A tryptophan ends the target chain, offering a large aromatic surface at the tip of a C-terminal tail. The target was a helix-turn-helix transcriptional regulator from Burkholderiales, possibly a single domain of it, and the binder was a 125-residue nanobody. All structures were computed, and every effect on binding reported here came from calculation rather than experiment.

Target sequence: MYDFPVRTAMQLPIFVRAFRKQAGYTQAQAAVRLGVTQQSYSALERNADKMSAERLLQVLSIFGADVILRDRTAYLKEQKLREQDEPALLW

Starting nanobody: QVQLVESGGGSVQAGGSLRLSCAASGKVLVIYRAGWFRQAPGKEREGVAALFPSSGSTYYADSVKGRFTVSLDNAKNTVYLQMNSLKPEDTALYYCAAEALVTGSGGRIVLELYWGQGTQVTVSA

Folding the sequences together gives this model.
Amino acid sequence: MYDFPVRTAMQLPIFVRAFRKQAGYTQAQAAVRLGVTQQSYSALERNADKMSAERLLQVLSIFGADVILRDRTAYLKEQKLREQDEPALLW
Amino acid sequence: QVQLVESGGGSVQAGGSLRLSCAASGKVLVIYRAGWFRQAPGKEREGVAALFPSSGSTYYADSVKGRFTVSLDNAKNTVYLQMNSLKPEDTALYYCAAEALVTGSGGRIVLELYWGQGTQVTVSA
Repeated sequence: MYDFPVRTAMQLPIFVRAFRKQAGYTQAQAAVRLGVTQQSYSALERNADKMSAERLLQVLSIFGADVILRDRTAYLKEQKLREQDEPALLW
Repeated sequence: QVQLVESGGGSVQAGGSLRLSCAASGKVLVIYRAGWFRQAPGKEREGVAALFPSSGSTYYADSVKGRFTVSLDNAKNTVYLQMNSLKPEDTALYYCAAEALVTGSGGRIVLELYWGQGTQVTVSA
């Protein structure tokens, strides 16, 4: 199970495309699910960094991707403890 | 397909500096960890530096602490190793490695480990 940290909106187009492909949708099939034309869907995906939050959540839901709001401070503290327990230089 | 390509190696006098770069070709979704490794003739390959992008944590071999700095440019998917105060014992073939999420065959998102081909660093006395 993999997390996809979104640090900047510029990552969203490639993430949305990856989730669409993993879910097995062509852009045409995604467009049908979303109620838009294929050309409109293609533009939405390419410009996913500029989607409204509502539209982004709708699109990700179609592809089975959850959106998690995570407390970064608590999370990073826990992650650093785990990293200290692993041999960071052994690969 | 993703490939890691190192650059920035070369020859330098002791006390000098070099900056290694490791650029990922192809589309990488998420870098989980990145690192630099080195192998001198007749020695086993050893880990030099590692970076965990989620926490920003870095780790270094004792032999390079205070002299080397690893960093990541997420926009360029490029990992750097800044090497200062170089010593003859730093002479080695330097490899970058990254564990990253990519889209694999059939559209499946997979976690893969990639290794570069290496770049030579030679430090003369």

Residues were numbered sequentially along each chain, not by an antibody scheme. In the starting model, the nanobody's CDR1 and CDR3 loops met the target's N-terminal segment and the helical stretch from Ile14 to Gln22. CDR2 lay near target Glu83, and loop and framework residues surrounded the terminal Trp91. Each mutant was made from the current lead, initially this design.

## Mutant 1: positions 32, 52 and 57

The variant combining tyrosine 32 to histidine, phenylalanine 52 to histidine and serine 57 to tyrosine had far lower predicted affinity than the starting design. In the lead, Tyr32 lay against target Tyr2 and hydrogen-bonded to the Asp3 backbone, Phe52 covered target Glu83 and Ala88, and Ser57 hydrogen-bonded to Glu83. The mutant could not be placed reliably, and no single mutation could be blamed.

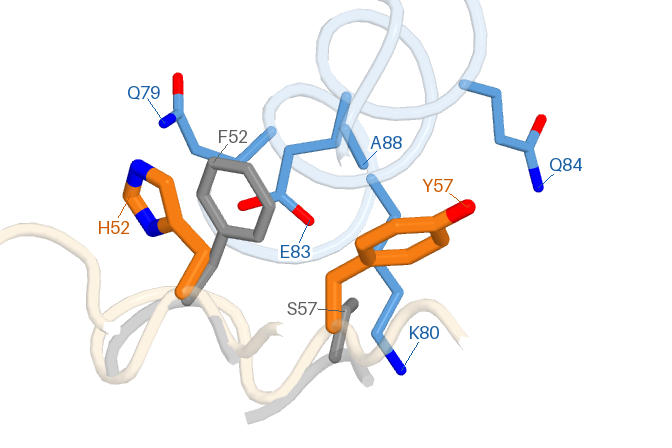
Serine 57 to tyrosine and phenylalanine 52 to histidine, overlaid on the earlier pose near target Lys80, Glu83 and Ala88, with old side chains gray, new ones orange and target residues blue. Here and below, any dashes link polar atoms that lie close in one sampled model; only those that persist from model to model count as bonds in the text.

## Mutant 2: position 27

Lysine 27 to valine in CDR1 was expected to raise affinity for the target. The lysine had rested on target Ile14, but its positive charge lay close to target Arg17. Valine only grazed Ile14, and framework Trp115 lost its packing with target Trp91, so the benefit probably came from relieving charge repulsion. This mutant became the current lead.

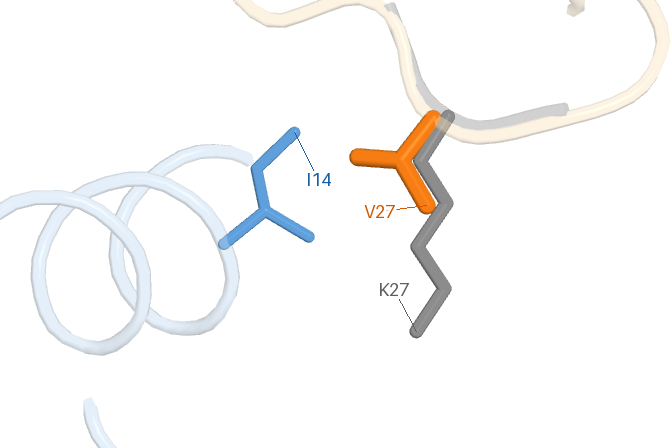
Lysine 27 to valine beside target Ile14.

## Mutant 3: position 35

Glycine 35 to methionine was predicted to make the binder less potent at binding the target. The CDR1 glycine had sat at the edge of target Trp91, whereas methionine merely brushed Leu90. Binder Arg33, Ala97 and Leu113 all lost their packing against Trp91, suggesting that the new side chain took up room the indole ring needed. Gly35 was retained.

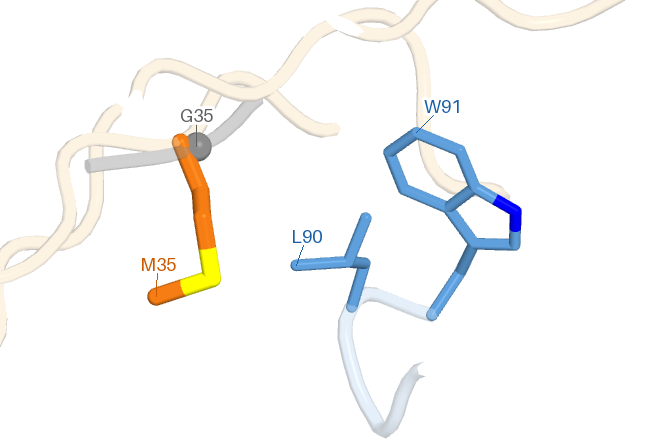
Glycine 35 to methionine near target Leu90 and Trp91.

## Mutant 4: positions 29, 33 and 109

With leucine 29 to lysine, arginine 33 to threonine and isoleucine 109 to methionine, modelled affinity fell far below the lead's. Leu29 had occupied a hydrophobic patch formed by target Phe4, Ile14, Phe15 and Ala18. Arg33 had lain along target Trp91, and Ile109 against Phe4, Ala18 and Gln22. No dependable complex emerged. Burying a lysine in that patch was a plausible cost, though not separable from the other mutations.

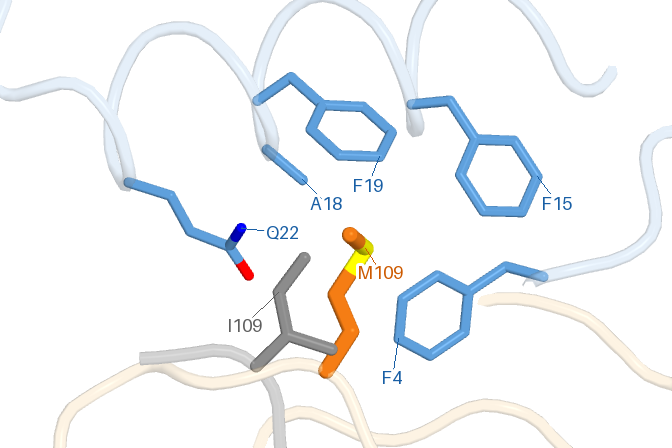
Isoleucine 109 to methionine among target Phe4, Phe15, Ala18, Phe19 and Gln22.

## Mutant 5: position 54

Serine 54 to proline in CDR2 was expected to lower affinity sharply. In the lead, the serine made only glancing contact with target Arg7, Tyr75, Leu76 and Gln79, and the mutant's pose was uncertain. Such light contacts did not explain the loss. Proline, which restricts the backbone and lacks an amide hydrogen, may have distorted the loop.

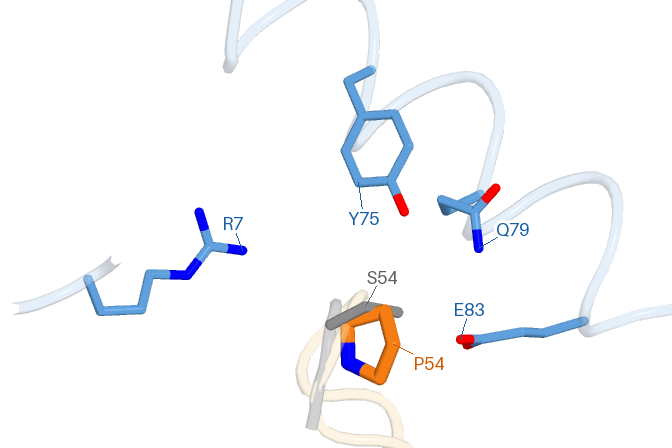
Serine 54 to proline, overlaid on the earlier pose near target Arg7, Tyr75, Gln79 and Glu83.

## Mutant 6: positions 32, 52 and 109

Tyrosine 32 to threonine, phenylalanine 52 to lysine and isoleucine 109 to glutamine together rendered the binder far less potent in the prediction, with no trustworthy placement. The original residues had covered target Tyr2, the Glu83 and Ala88 surface, and the Phe4 patch, respectively. Each replacement was more polar, so lost hydrophobic packing was a reasonable inference for the set.

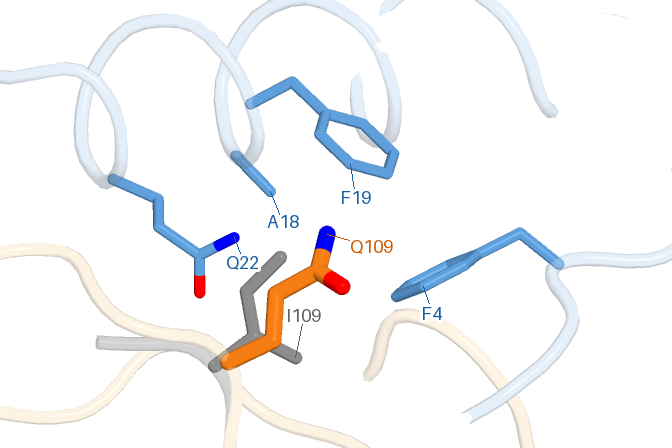
Isoleucine 109 to glutamine, overlaid on the earlier pose near target Phe4, Ala18, Phe19 and Gln22.

## Mutant 7: positions 52, 108 and 113

The variant carrying phenylalanine 52 to leucine, arginine 108 to tyrosine and leucine 113 to proline had lower predicted affinity than the current lead. Arg108 had hardly reached target Gln22, whereas Tyr108 nestled against Phe4, Ala18, Phe19 and Gln22 and made a backbone hydrogen bond to Gln22. Pro113 kept contact with target Trp91, binder Trp115 regained it, and binder Glu99 and Val110 engaged target Tyr2.

However, Leu52 no longer reached target Ala88, Leu29 lost Ala18, and Val30 lost Phe4 and Phe15. CDR3 appeared to have gained at the expense of CDR1, and the mutations were not kept.

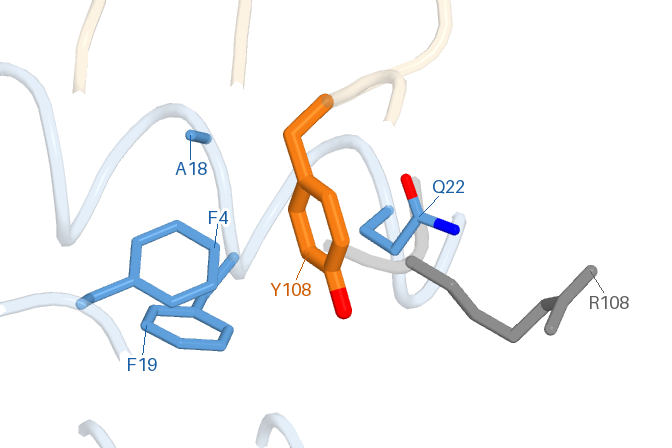
Arginine 108 to tyrosine near target Phe4, Ala18, Phe19 and Gln22, with the old binder overlaid on the new pose.

## Mutant 8: position 33

Arginine 33 to histidine in CDR1 was expected to lower affinity greatly. The arginine had lain against target Trp91, while histidine met Leu90 instead. Binder Ala50 picked up Trp91 and Asn74 reached target Arg7, but Ala97 and Leu113 lost Trp91 and Tyr59 lost Ala88. Arginine's long chain and flat, cationic tip suit an indole ring and may have held the tail in position.

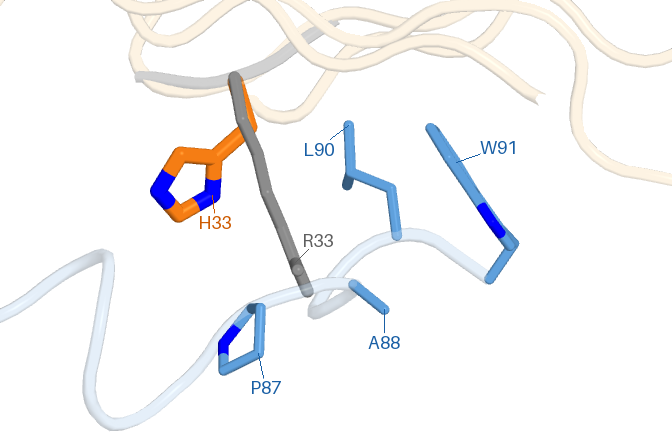
Arginine 33 to histidine beside target Pro87, Ala88, Leu90 and Trp91.

## Mutant 9: position 29

Leucine 29 to phenylalanine was predicted to leave the binder much less potent, and its position on the target could not be established. Leucine had fitted among target Phe4, Ile14, Phe15 and Ala18. Because phenylalanine is also hydrophobic, the result suggested that this patch selected for size and shape as well.

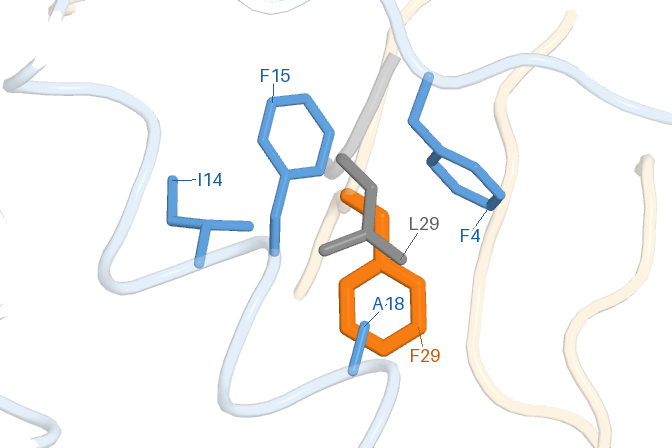
Leucine 29 to phenylalanine among target Phe4, Ile14, Phe15 and Ala18.

## Mutant 10: position 55

The serine 55 to glutamate variant had far lower computed affinity than the lead. This CDR2 serine had rested against target Lys80 and hydrogen-bonded to Glu83. The mutant adopted a different pose, with Glu55 just skimming target Met10. A longer, negatively charged side chain beside Glu83 probably disfavored the original arrangement.

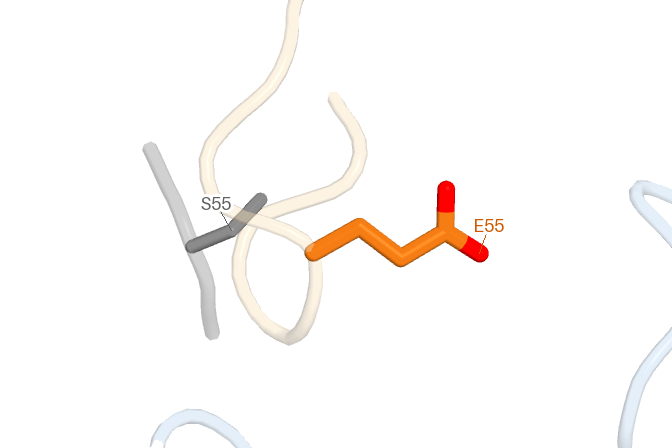
Serine 55 to glutamate, with the old binder overlaid on the new pose and no target residue near enough to be drawn.

## Mutant 11: positions 32, 52 and 55

Tyrosine 32 to isoleucine, phenylalanine 52 to tyrosine and serine 55 to glycine were together expected to raise affinity. Ile32 kept the contact with target Tyr2 but gave up the hydrogen bond to Asp3. Tyr52 retained target Glu83 and Ala88 and extended to Glu86, while Gly55 hydrogen-bonded through its backbone to Lys80 and Glu83.

Nearby, binder Ser54 gained hydrogen bonds to target Tyr75 and Gln79, and the Ser57 backbone gained one to Glu83, although Tyr59 lost one to that residue. CDR2 seemed to have settled more closely against the helix, but no mutation could be credited alone. This mutant, which also carried Val27, became the current lead.

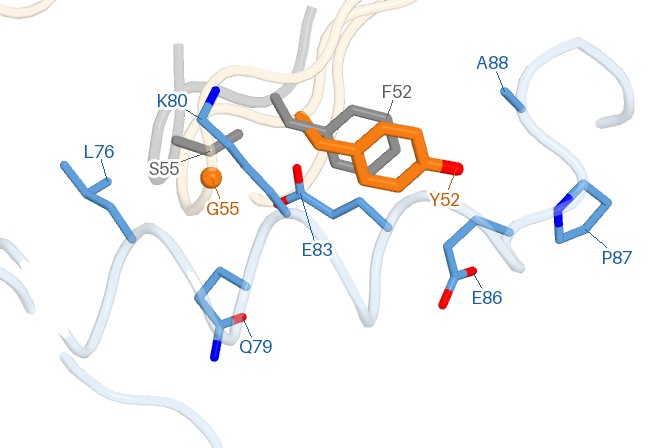
Serine 55 to glycine and phenylalanine 52 to tyrosine near target Lys80, Glu83, Glu86 and Ala88.

## Mutant 12: position 99

Glutamate 99 to methionine in CDR3 made the binder far less potent in the prediction, and no credible pose was obtained. The glutamate had been only marginally in contact with target Trp91, so the interface contacts offered no explanation. It may instead have supported the conformation of the loop.

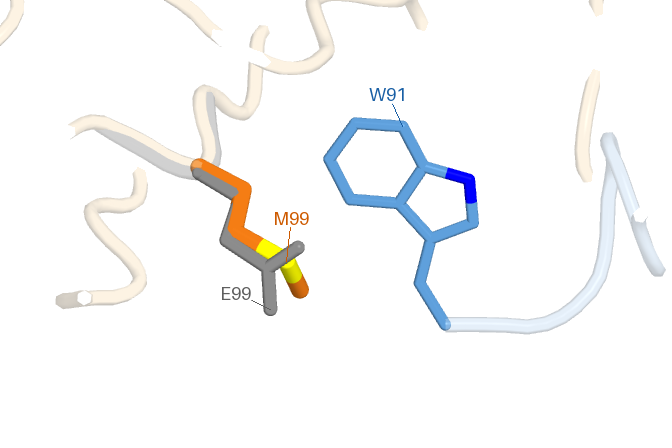
Glutamate 99 to methionine, overlaid on the earlier pose near target Trp91.

## Mutant 13: positions 32, 34 and 57

For the variant with isoleucine 32 to methionine, alanine 34 to tryptophan and serine 57 to arginine, predicted affinity was far below the lead's. Met32 largely withdrew from target Tyr2, and Trp34 touched Trp91 as faintly as alanine had. Arg57 formed a salt bridge with target Glu83 in place of the serine's hydrogen bonds. Meanwhile, binder Tyr52 lost Glu83 and Glu86, and Ser54 lost its bond to Gln79. The new charge pair apparently could not offset the combined disruption.

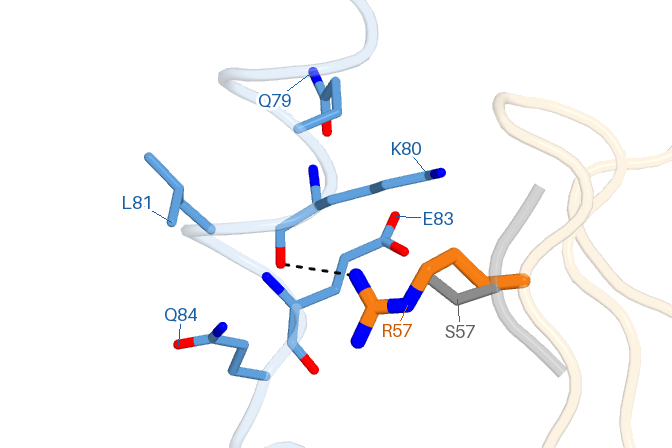
Serine 57 to arginine near target Gln79, Lys80, Glu83 and Gln84.

## Mutant 14: position 30

Valine 30 to phenylalanine in CDR1 was expected to reduce affinity severely. Valine had sat against target Phe4 and Pro5, and the mutant had no well-defined binding mode. The aromatic ring was probably too bulky for a space that suited a small branched side chain.

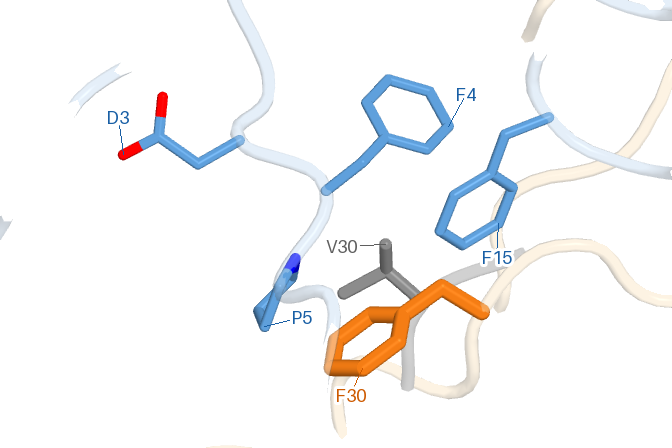
Valine 30 to phenylalanine beside target Asp3, Phe4, Pro5 and Phe15.

## Mutant 15: positions 34, 98 and 109

Alanine 34 to serine, alanine 98 to tyrosine and isoleucine 109 to histidine were predicted to render the binder far less potent, leaving its placement unresolved. Both alanines had lain at the fringe of target Trp91, while Ile109 had covered Phe4, Ala18 and Gln22. Crowding by tyrosine or poorer packing by histidine could each have contributed.

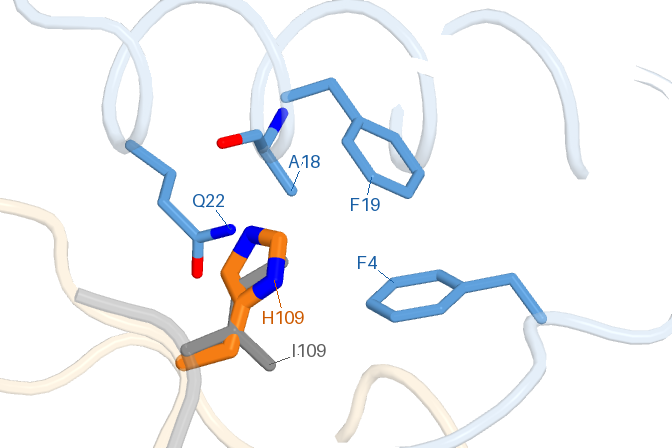
Isoleucine 109 to histidine near target Phe4, Ala18, Phe19 and Gln22.

## Mutant 16: positions 54, 55 and 109

The variant combining serine 54 to glycine, glycine 55 to aspartate and isoleucine 109 to leucine had much lower modelled affinity than the lead and no reliable pose. It removed the Ser54 hydroxyl from beside target Tyr75 and Gln79 and altered the branching of the side chain against Phe4. Like the earlier glutamate, Asp55 also put an acid where it might repel target Glu83. These effects were not separated.

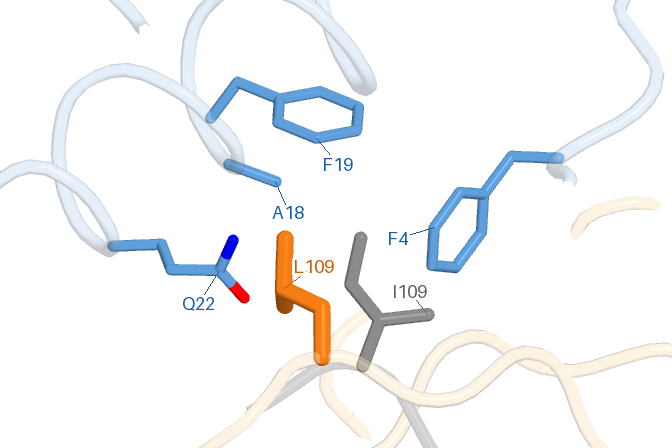
Isoleucine 109 to leucine near target Phe4, Ala18, Phe19 and Gln22.

## Mutant 17: position 101

Leucine 101 to tyrosine in CDR3 was expected to cause a large drop in affinity. Leucine had spanned target Tyr2 and Phe4, but tyrosine kept only Phe4. In CDR1, Leu29 and Val30 lost Phe4, and Ile32 moved from Tyr2 to Pro5. New backbone hydrogen bonds from binder Leu29 to target Gln11 and from Ile31 to Arg7 did not compensate. The larger ring seemed to have displaced the target's N-terminal segment.

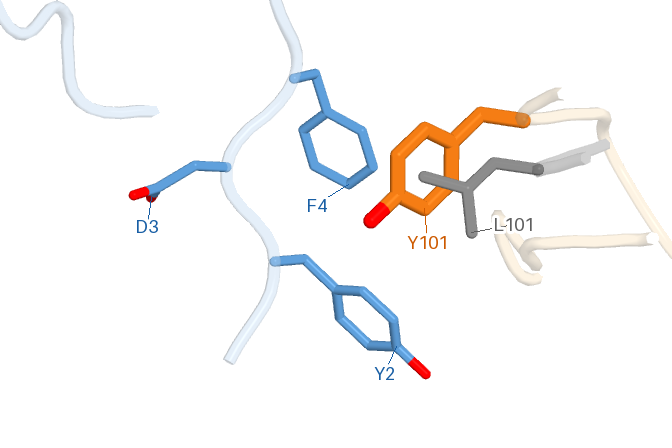
Leucine 101 to tyrosine beside target Tyr2, Asp3 and Phe4.

## Mutant 18: positions 27, 33 and 108

Valine 27 to aspartate, arginine 33 to methionine and arginine 108 to histidine gave a binder predicted to be far less potent, with no convincing complex. Val27 and Arg108 had made only slight contact with target Ile14 and Gln22, respectively, whereas Arg33 had lain against Trp91. Given the histidine result at position 33, losing that arginine was a likely contributor, although it was not isolated here.

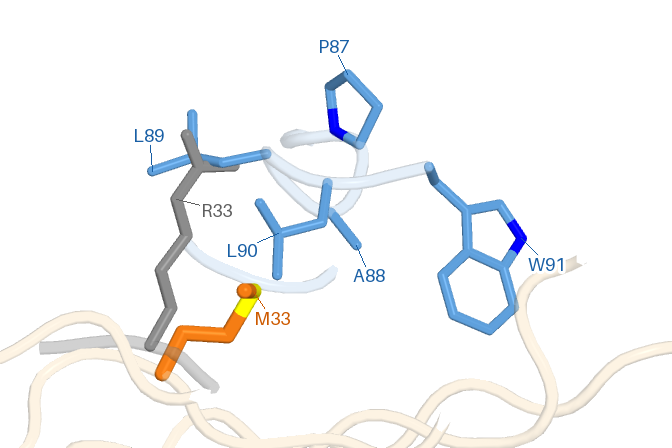
Arginine 33 to methionine beside target Pro87, Ala88, Leu89, Leu90 and Trp91.

## The final design and the target's preferences

Mutant 11 was the best design overall, carrying Val27, Ile32, Tyr52 and Gly55. Its predicted affinity was far higher than that of the starting nanobody, and its interface was modelled with moderate confidence.

Final nanobody: QVQLVESGGGSVQAGGSLRLSCAASGVVLVIIRAGWFRQAPGKEREGVAALYPSGGSTYYADSVKGRFTVSLDNAKNTVYLQMNSLKPEDTALYYCAAEALVTGSGGRIVLELYWGQGTQVTVSA

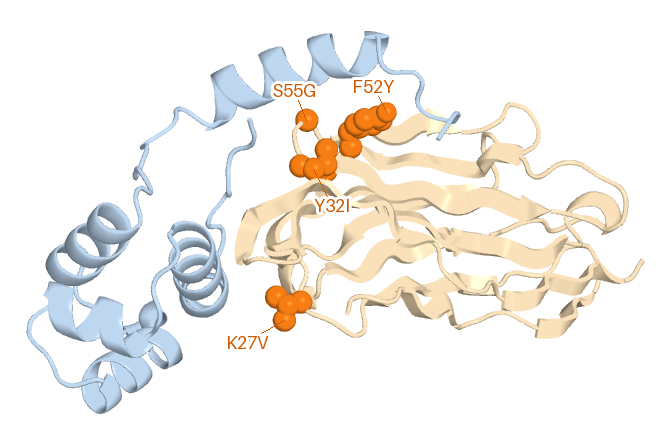
The whole final complex, with the target pale blue, the binder pale orange and side chains that differ from the start shown as orange spheres.

Around target Tyr2, Phe4 and the adjoining helix, the predictions favored aliphatic binder residues: Leu29, Val30, Ile32, Leu101, Ile109 and Leu111. An aromatic ring introduced alone at 29, 30 or 101 was strongly disfavored, and Ile109 was only ever replaced alongside other mutations. At 27, near target Arg17, neutral valine was preferred to lysine.

Target Trp91 was enclosed by binder Arg33, Phe37, Ala97, Leu113 and Trp115. Here the predictions favored keeping arginine at 33 and leaving space with glycine at 35. They also favored retaining Glu99, despite its slight contact.

Around target Glu83, the favored CDR2 had tyrosine at 52 and the small residues Ser54, Gly55 and Ser57, which hydrogen-bonded closely to the helix while Tyr59 bonded to the Glu83 and Gln84 backbone. The predictions argued against proline at 54 and an acid at 55 and, less certainly, against a large side chain at 57.